The target is a bacterial response regulator.

Target sequence: MIGPLEKAIQKLDIFLVDDQKITNFINKKLVSVTGIGKKVYDFVNPLNALKELEEKKPQLILLDLNMPEIDGWEFLEQMENYNTDAKVIIVTSSTSRLDVQKAKNYKRVIHYLTKPLSTGSIEELIQVYSAK

Starting minibinder sequence: QSERRERLIIEIAEEFLEFLEENVDELSREEAMEMVIEFLEFLFRQLGGSAGGRRLFRRLFERLAEEIEKIWRRRDRRQ

All structures and effects on binding described here are computed predictions, and none has been measured in an experiment.

## Variant 1: F19L and Q46N

With F19L and Q46N together, the variant scores below the starting design. In the binder's first helix, F19 lies against the target's K21, I22 and F25, whereas the smaller leucine reaches only F25. The salt bridge from binder E26 to target K21 also disappears. In the second helix, N46 gains contact with target S118 and a hydrogen bond to the T119 backbone, apparently too little to compensate. The starting sequence remains the working design.

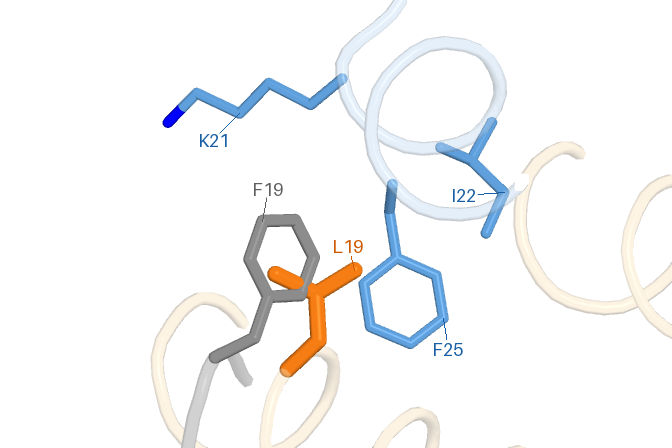
F19L beside target K21, I22 and F25, with the old side chain in gray, the new one in orange and the target's residues in blue. In every panel, a dashed line is a polar contact in that particular model; a bond that most other predictions lack is treated as absent in the text.

## Variant 2: F16M

F16M is predicted to be very harmful. The binder's F16, in the first helix, touches both I22 and F25 of the target, and methionine keeps only I22. Methionine is hydrophobic too, so the likely loss is the broad, rigid ring that fits against another aromatic side chain. F16 stays.

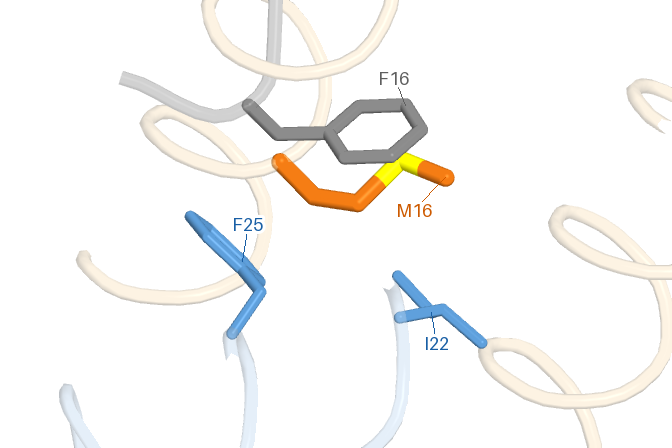
F16M with target I22 and F25.

## Variant 3: L8F

L8F scores about level with the working design and is not kept. Leucine and phenylalanine both rest against target V33 from this site early in the first helix. The larger ring finds no new partner, which may be why it adds nothing.

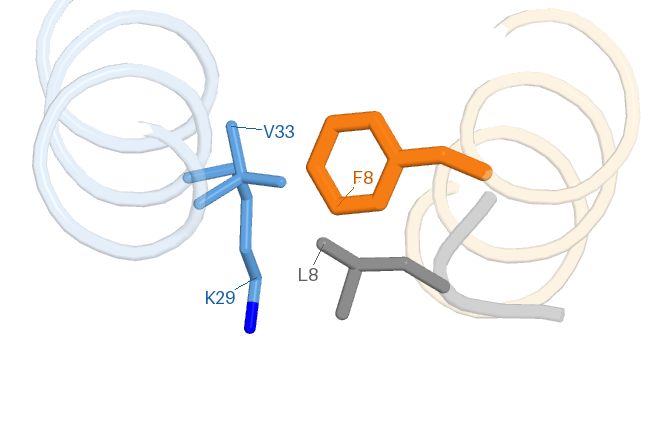
L8F near target K29 and V33.

## Variant 4: F19Y and E38L

The variant carrying F19Y and E38L is expected to be a weaker binder, and it is set aside. Tyrosine keeps target F25 but loses K21 and I22, and the binder's N23 and E26 give up their polar links to K21. In the second helix, L38 touches target I22 just as glutamate does. The losses cluster around position 19, suggesting that the added hydroxyl fits poorly, although the two mutations cannot be separated here.

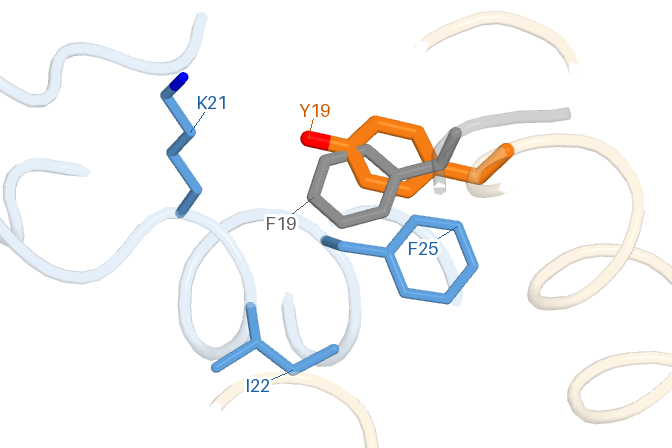
F19Y with target K21, I22 and F25.

## Variant 5: E38S and F42Y

Pairing E38S with F42Y, both in the second helix, is predicted to be harmful. Serine still meets target I22, while tyrosine keeps the phenylalanine's contact with target I26 and loses L30. Either the shorter side chain at 38 or the altered fit of the ring could be responsible. The working design is unchanged.

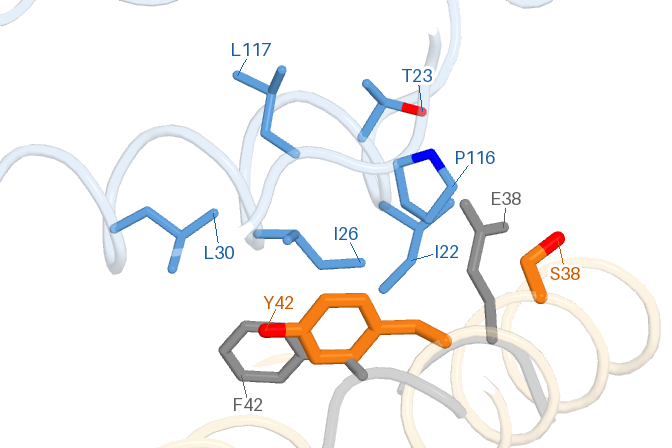
F42Y and E38S among target I22, T23, I26, L30, P116 and L117.

## Variant 6: I12V

I12V is predicted to be harmless, though no improvement. This first-helix position leans on target K29, and valine does so despite being a carbon shorter. That extra carbon seems to contribute little, and the mutation is not carried forward.

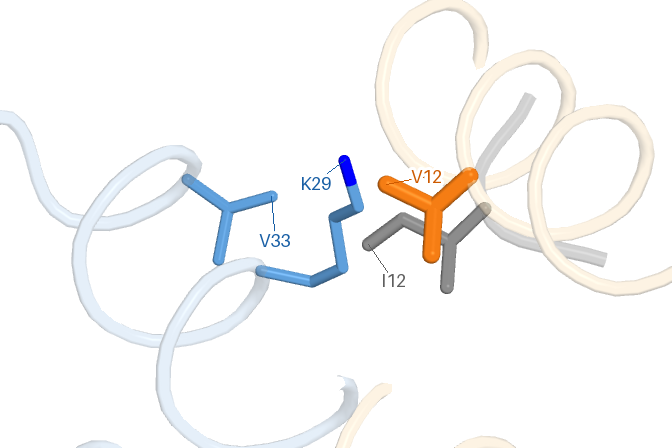
I12V near target K29 and V33.

## Variant 7: Q46E

The Q46E variant is expected to be a stronger binder. Glutamine at this second-helix site only grazes target L30 and T119. Glutamate settles against S118 and T119 and forms hydrogen bonds with both the backbone and the side chain of T119.

Here a target loop runs into a helix, and such places often expose backbone NH groups that suit a carboxylate, a plausible reason for the gain. Binder R45 also gains a hydrogen bond to the target's P116 backbone, but that bond appears in variants 1 and 2 as well, so it does not ensure improvement. Q46E enters the working design.

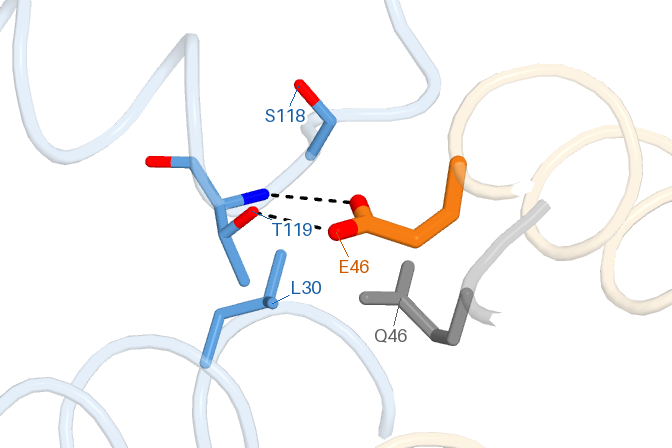
Q46E with target L30, S118 and T119.

## Variant 8: R45Y and E46K

Together, R45Y and E46K score far below the new working design and are dropped. The variant cannot be placed reliably on the target, so its contacts are unknown. The mutations remove the arginine that bonds to the backbone of target T114 and P116, and reverse the charge facing T119. Lysine cannot accept hydrogen bonds as glutamate does, so the loss is chemically reasonable, but each mutation's share is unclear.

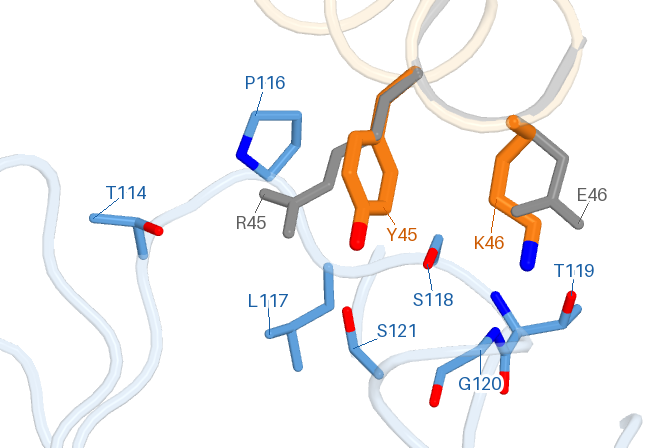
R45Y and E46K, laid onto the earlier design's pose, near target T114, P116, S118 and T119.

## Variant 9: F39W

F39W is expected to give a much weaker binder. In the working design, F39 reaches from the second helix to target I22 and I26, and tryptophan retains only I26. The bulkier ring may fit this hydrophobic patch badly, though the contact change alone hardly explains so large a drop. F39 is retained.

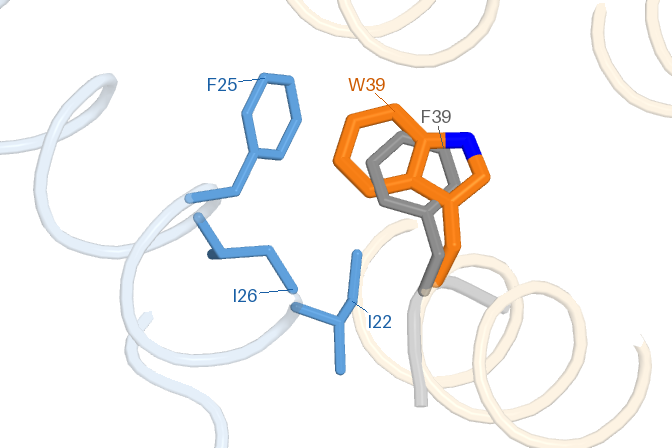
F39W beside target I22, F25 and I26.

## Variant 10: R74E

R74E is predicted to be harmless. Position 74 lies in the binder's third helix, and neither side chain makes lasting contact with the target, which probably explains why even a charge reversal has little effect. It is not adopted.

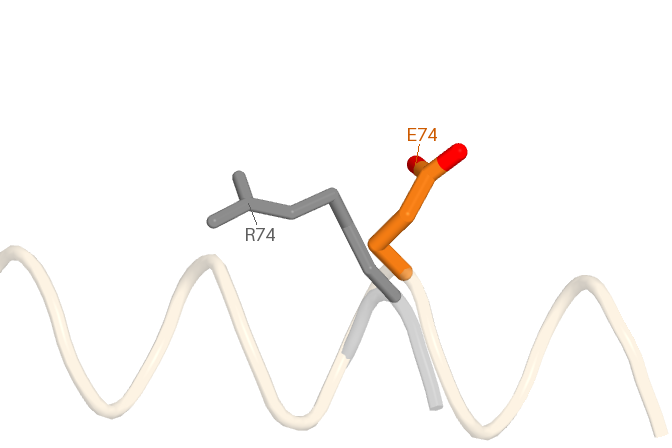
R74E, with no target residue close enough to be drawn.

## Variant 11: E62A

With E62A, the design scores about the same as before. This third-helix position does not engage the target as either glutamate or alanine, so trimming it appears to cost the interface nothing. The working design keeps E62.

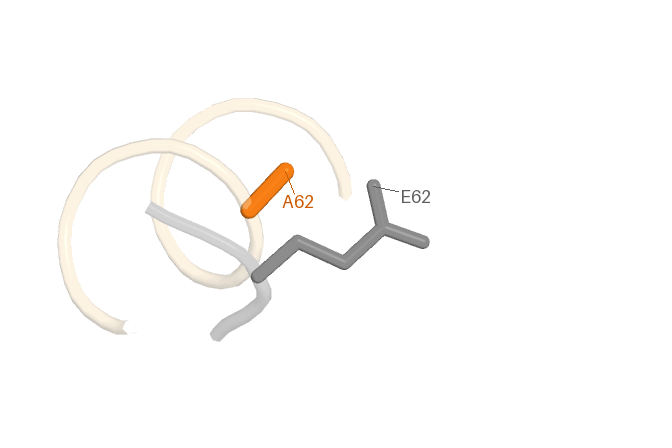
E62A, with no target residue near enough to show.

## Variant 12: E15W and N23K

The first-helix pair E15W and N23K is predicted to be very harmful. Tryptophan keeps contact with target F25 and K29 and adds V33, but cannot form glutamate's salt bridge with K29. Lysine at 23 loses the asparagine's hydrogen bond to target K21, and the binder's F19 and M35 both come away from target I22. Extra hydrophobic contact seems a poor trade for polar partners of the target's lysines. Neither mutation is kept.

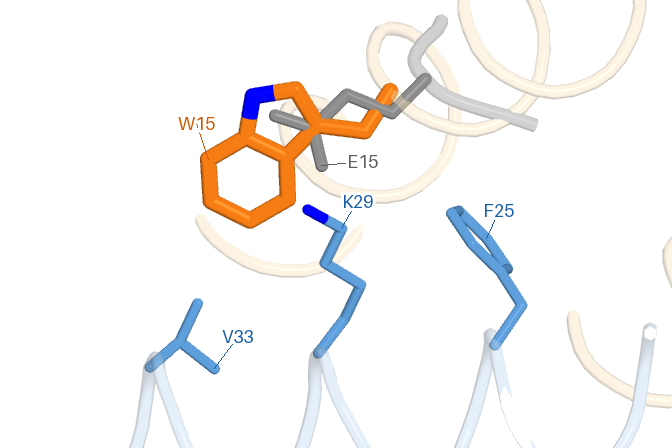
E15W with target F25, K29 and V33.

## Variant 13: R45D and E46D

Combining R45D and E46D gives a variant that scores below the working design. D45 still touches target P116 but cannot donate arginine's hydrogen bonds to the T114 and P116 backbone. D46 keeps the hydrogen bonds to target T119, yet the shorter side chain no longer fits snugly against S118 and T119. New hydrogen bonds from binder R5 to target T119 and from binder E38 to target Q20 apparently fail to make up the difference, so R45 and E46 stay.

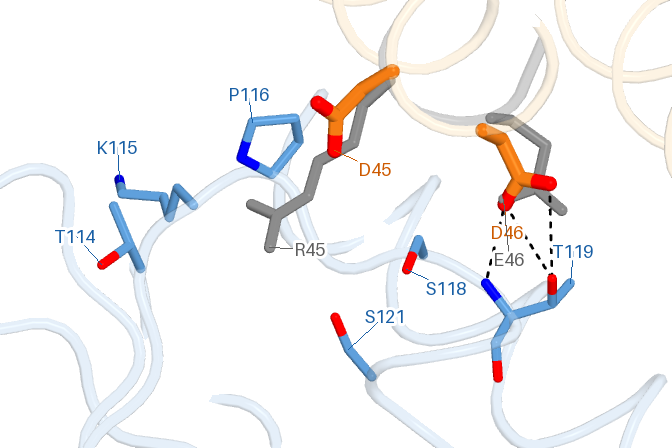
E46D and R45D near target T114, K115, P116, S118 and T119.

## Variant 14: F19L

On its own, F19L is predicted to be harmful. As in variant 1, leucine holds on to target F25 and loses K21 and I22. With no second mutation present, the decline can now be assigned to position 19, where phenylalanine's reach seems to matter. F19 remains.

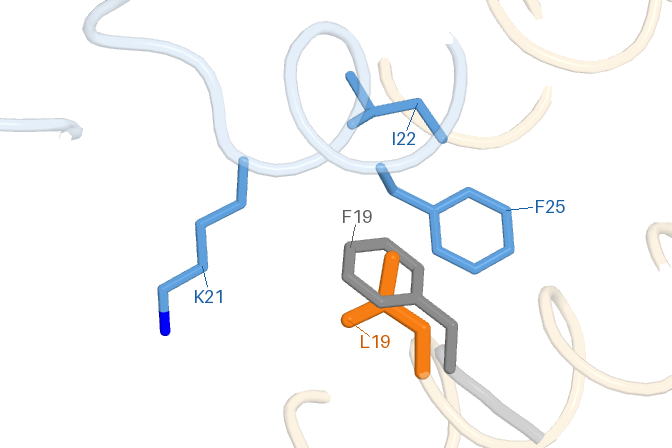
F19L with target K21, I22 and F25.

## Variant 15: F42Y

F42Y alone is predicted to be helpful and joins the working design. Tyrosine preserves the ring's contacts with target I26, L30 and P116 and extends to L117, perhaps better filling the space between the target's helix and loop.

The same mutation is part of the unfavorable pair in variant 5. That casts suspicion on E38S, but the working design has since acquired Q46E, so the value of tyrosine may also depend on its neighbors.

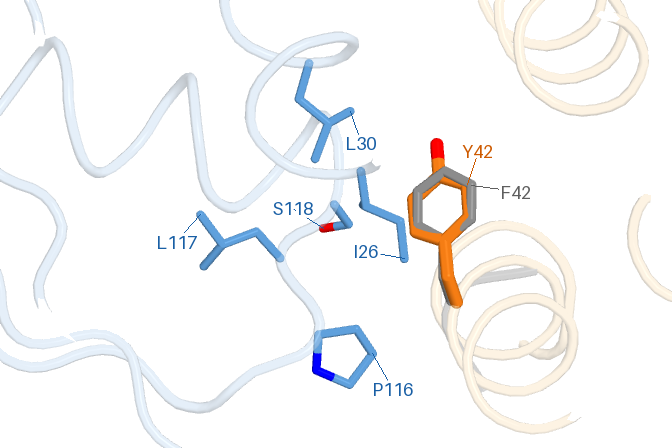
F42Y among target I26, L30, P116, L117 and S118.

## Variant 16: E15L and M35L

With E15L and M35L, the design is expected to be a far weaker binder, and both are discarded. The prediction settles on no trustworthy arrangement of the complex, leaving only the old contacts to reason from: binder E15 forms a salt bridge with target K29, and M35, in the second helix, rests on target I22. As in variant 12, a large drop accompanies the loss of E15, but again a second mutation clouds the cause.

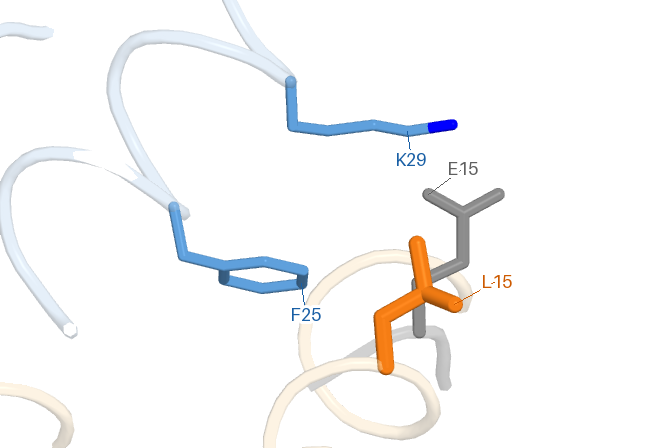
E15L beside target F25 and K29.

## Variant 17: L8R

L8R scores below the working design and is left out. Leucine at this stage touches target I2. Arginine instead forms a hydrogen bond with target S32, but brings its positive charge close to K29. Binder F39 also loses target I22 and I26, and binder R45 loses its bond to the P116 backbone. Since uncharged phenylalanine is tolerated at position 8, repulsion is a likelier explanation than size alone.

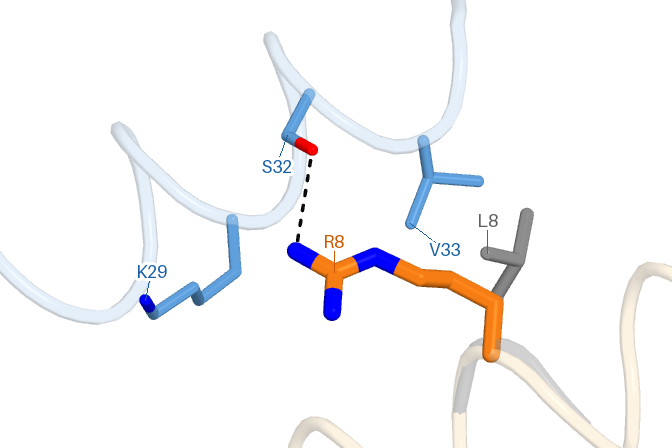
L8R, with the old binder laid onto the new pose, near target K29, S32 and V33.

## Variant 18: I12F and L40M

The combination of I12F and L40M scores above the working design, and both are carried forward. Where isoleucine meets only target K29, phenylalanine also reaches F25 and I26. Position 40, in the second helix, has no persistent target contact before or after.

Elsewhere, binder E38 gains a hydrogen bond to target T23, binder E41 meets target P116, and binder R45 bonds to the target's T114 backbone. The binder's E15 and F39 lose their close fit against target K29 and I22, respectively. The larger ring at 12 is the more obvious source of the gain, but an indirect contribution from M40 cannot be excluded.

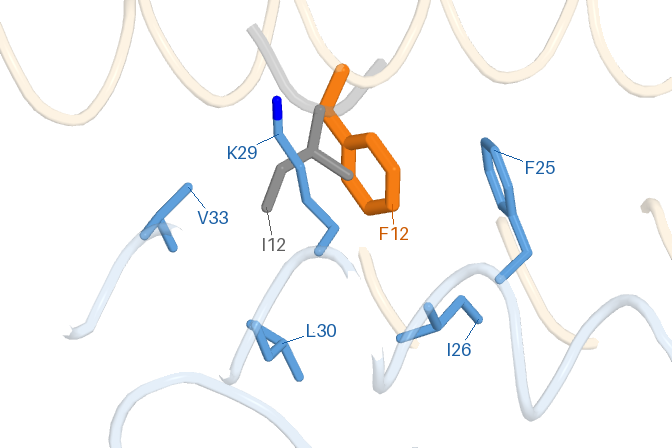
I12F with target F25, I26, K29, L30 and V33.

## Variant 19: E69R

E69R is predicted to be neutral and is not kept. Like the other third-helix sites tested, position 69 has no stable partner on the target with either side chain, so its charge seems to matter little.

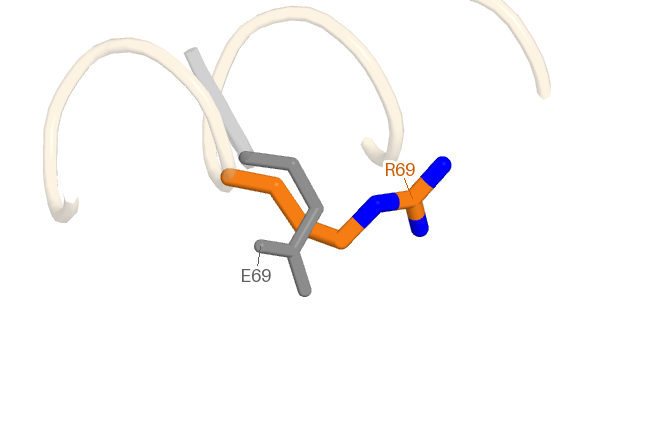
E69R, with no target residue within drawing range.

## The final design

The best design overall carries I12F, L40M, F42Y and Q46E. It is expected to be a much stronger binder than the starting design, and its interface is predicted with confidence.

Final sequence: QSERRERLIIEFAEEFLEFLEENVDELSREEAMEMVIEFMEYLFRELGGSAGGRRLFRRLFERLAEEIEKIWRRRDRRQ

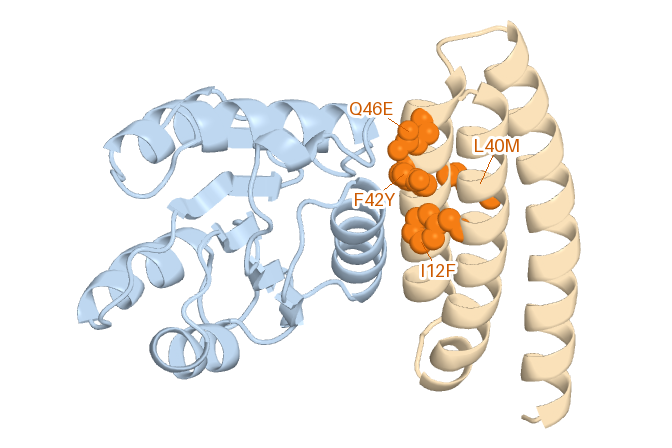
The whole final complex, with the target in pale blue, the binder in pale orange and the side chains that differ from the start as orange spheres.

## What this target wants from a binder

The predictions favor aromatic side chains over the hydrophobic helix face formed by the target's I22, F25 and I26. Phenylalanine is preferred to every alternative tried at binder positions 16, 19 and 39, and it is favored at 12 in the company of M40. Tyrosine at 42, with E38 and E46 present, spans target I26 and P116.

Around this patch, the favored designs supply matched polar groups. Binder E15 pairs with target K29, while binder N23 and E26 engage target K21, although none of these is tested alone. Arginine at binder position 45 donates hydrogen bonds to the target's loop backbone, and glutamate at 46 accepts them from target T119.

The predictions argue against replacing the rings at binder positions 16 and 19 with nonaromatic side chains, enlarging 39 to tryptophan, or placing a positive charge at 8 near target K29. Paired mutations that remove the binder's E15, E38 or R45 also fare poorly. The tested third-helix positions, 62, 69 and 74, tolerate changes of charge but offer no predicted gain in binding.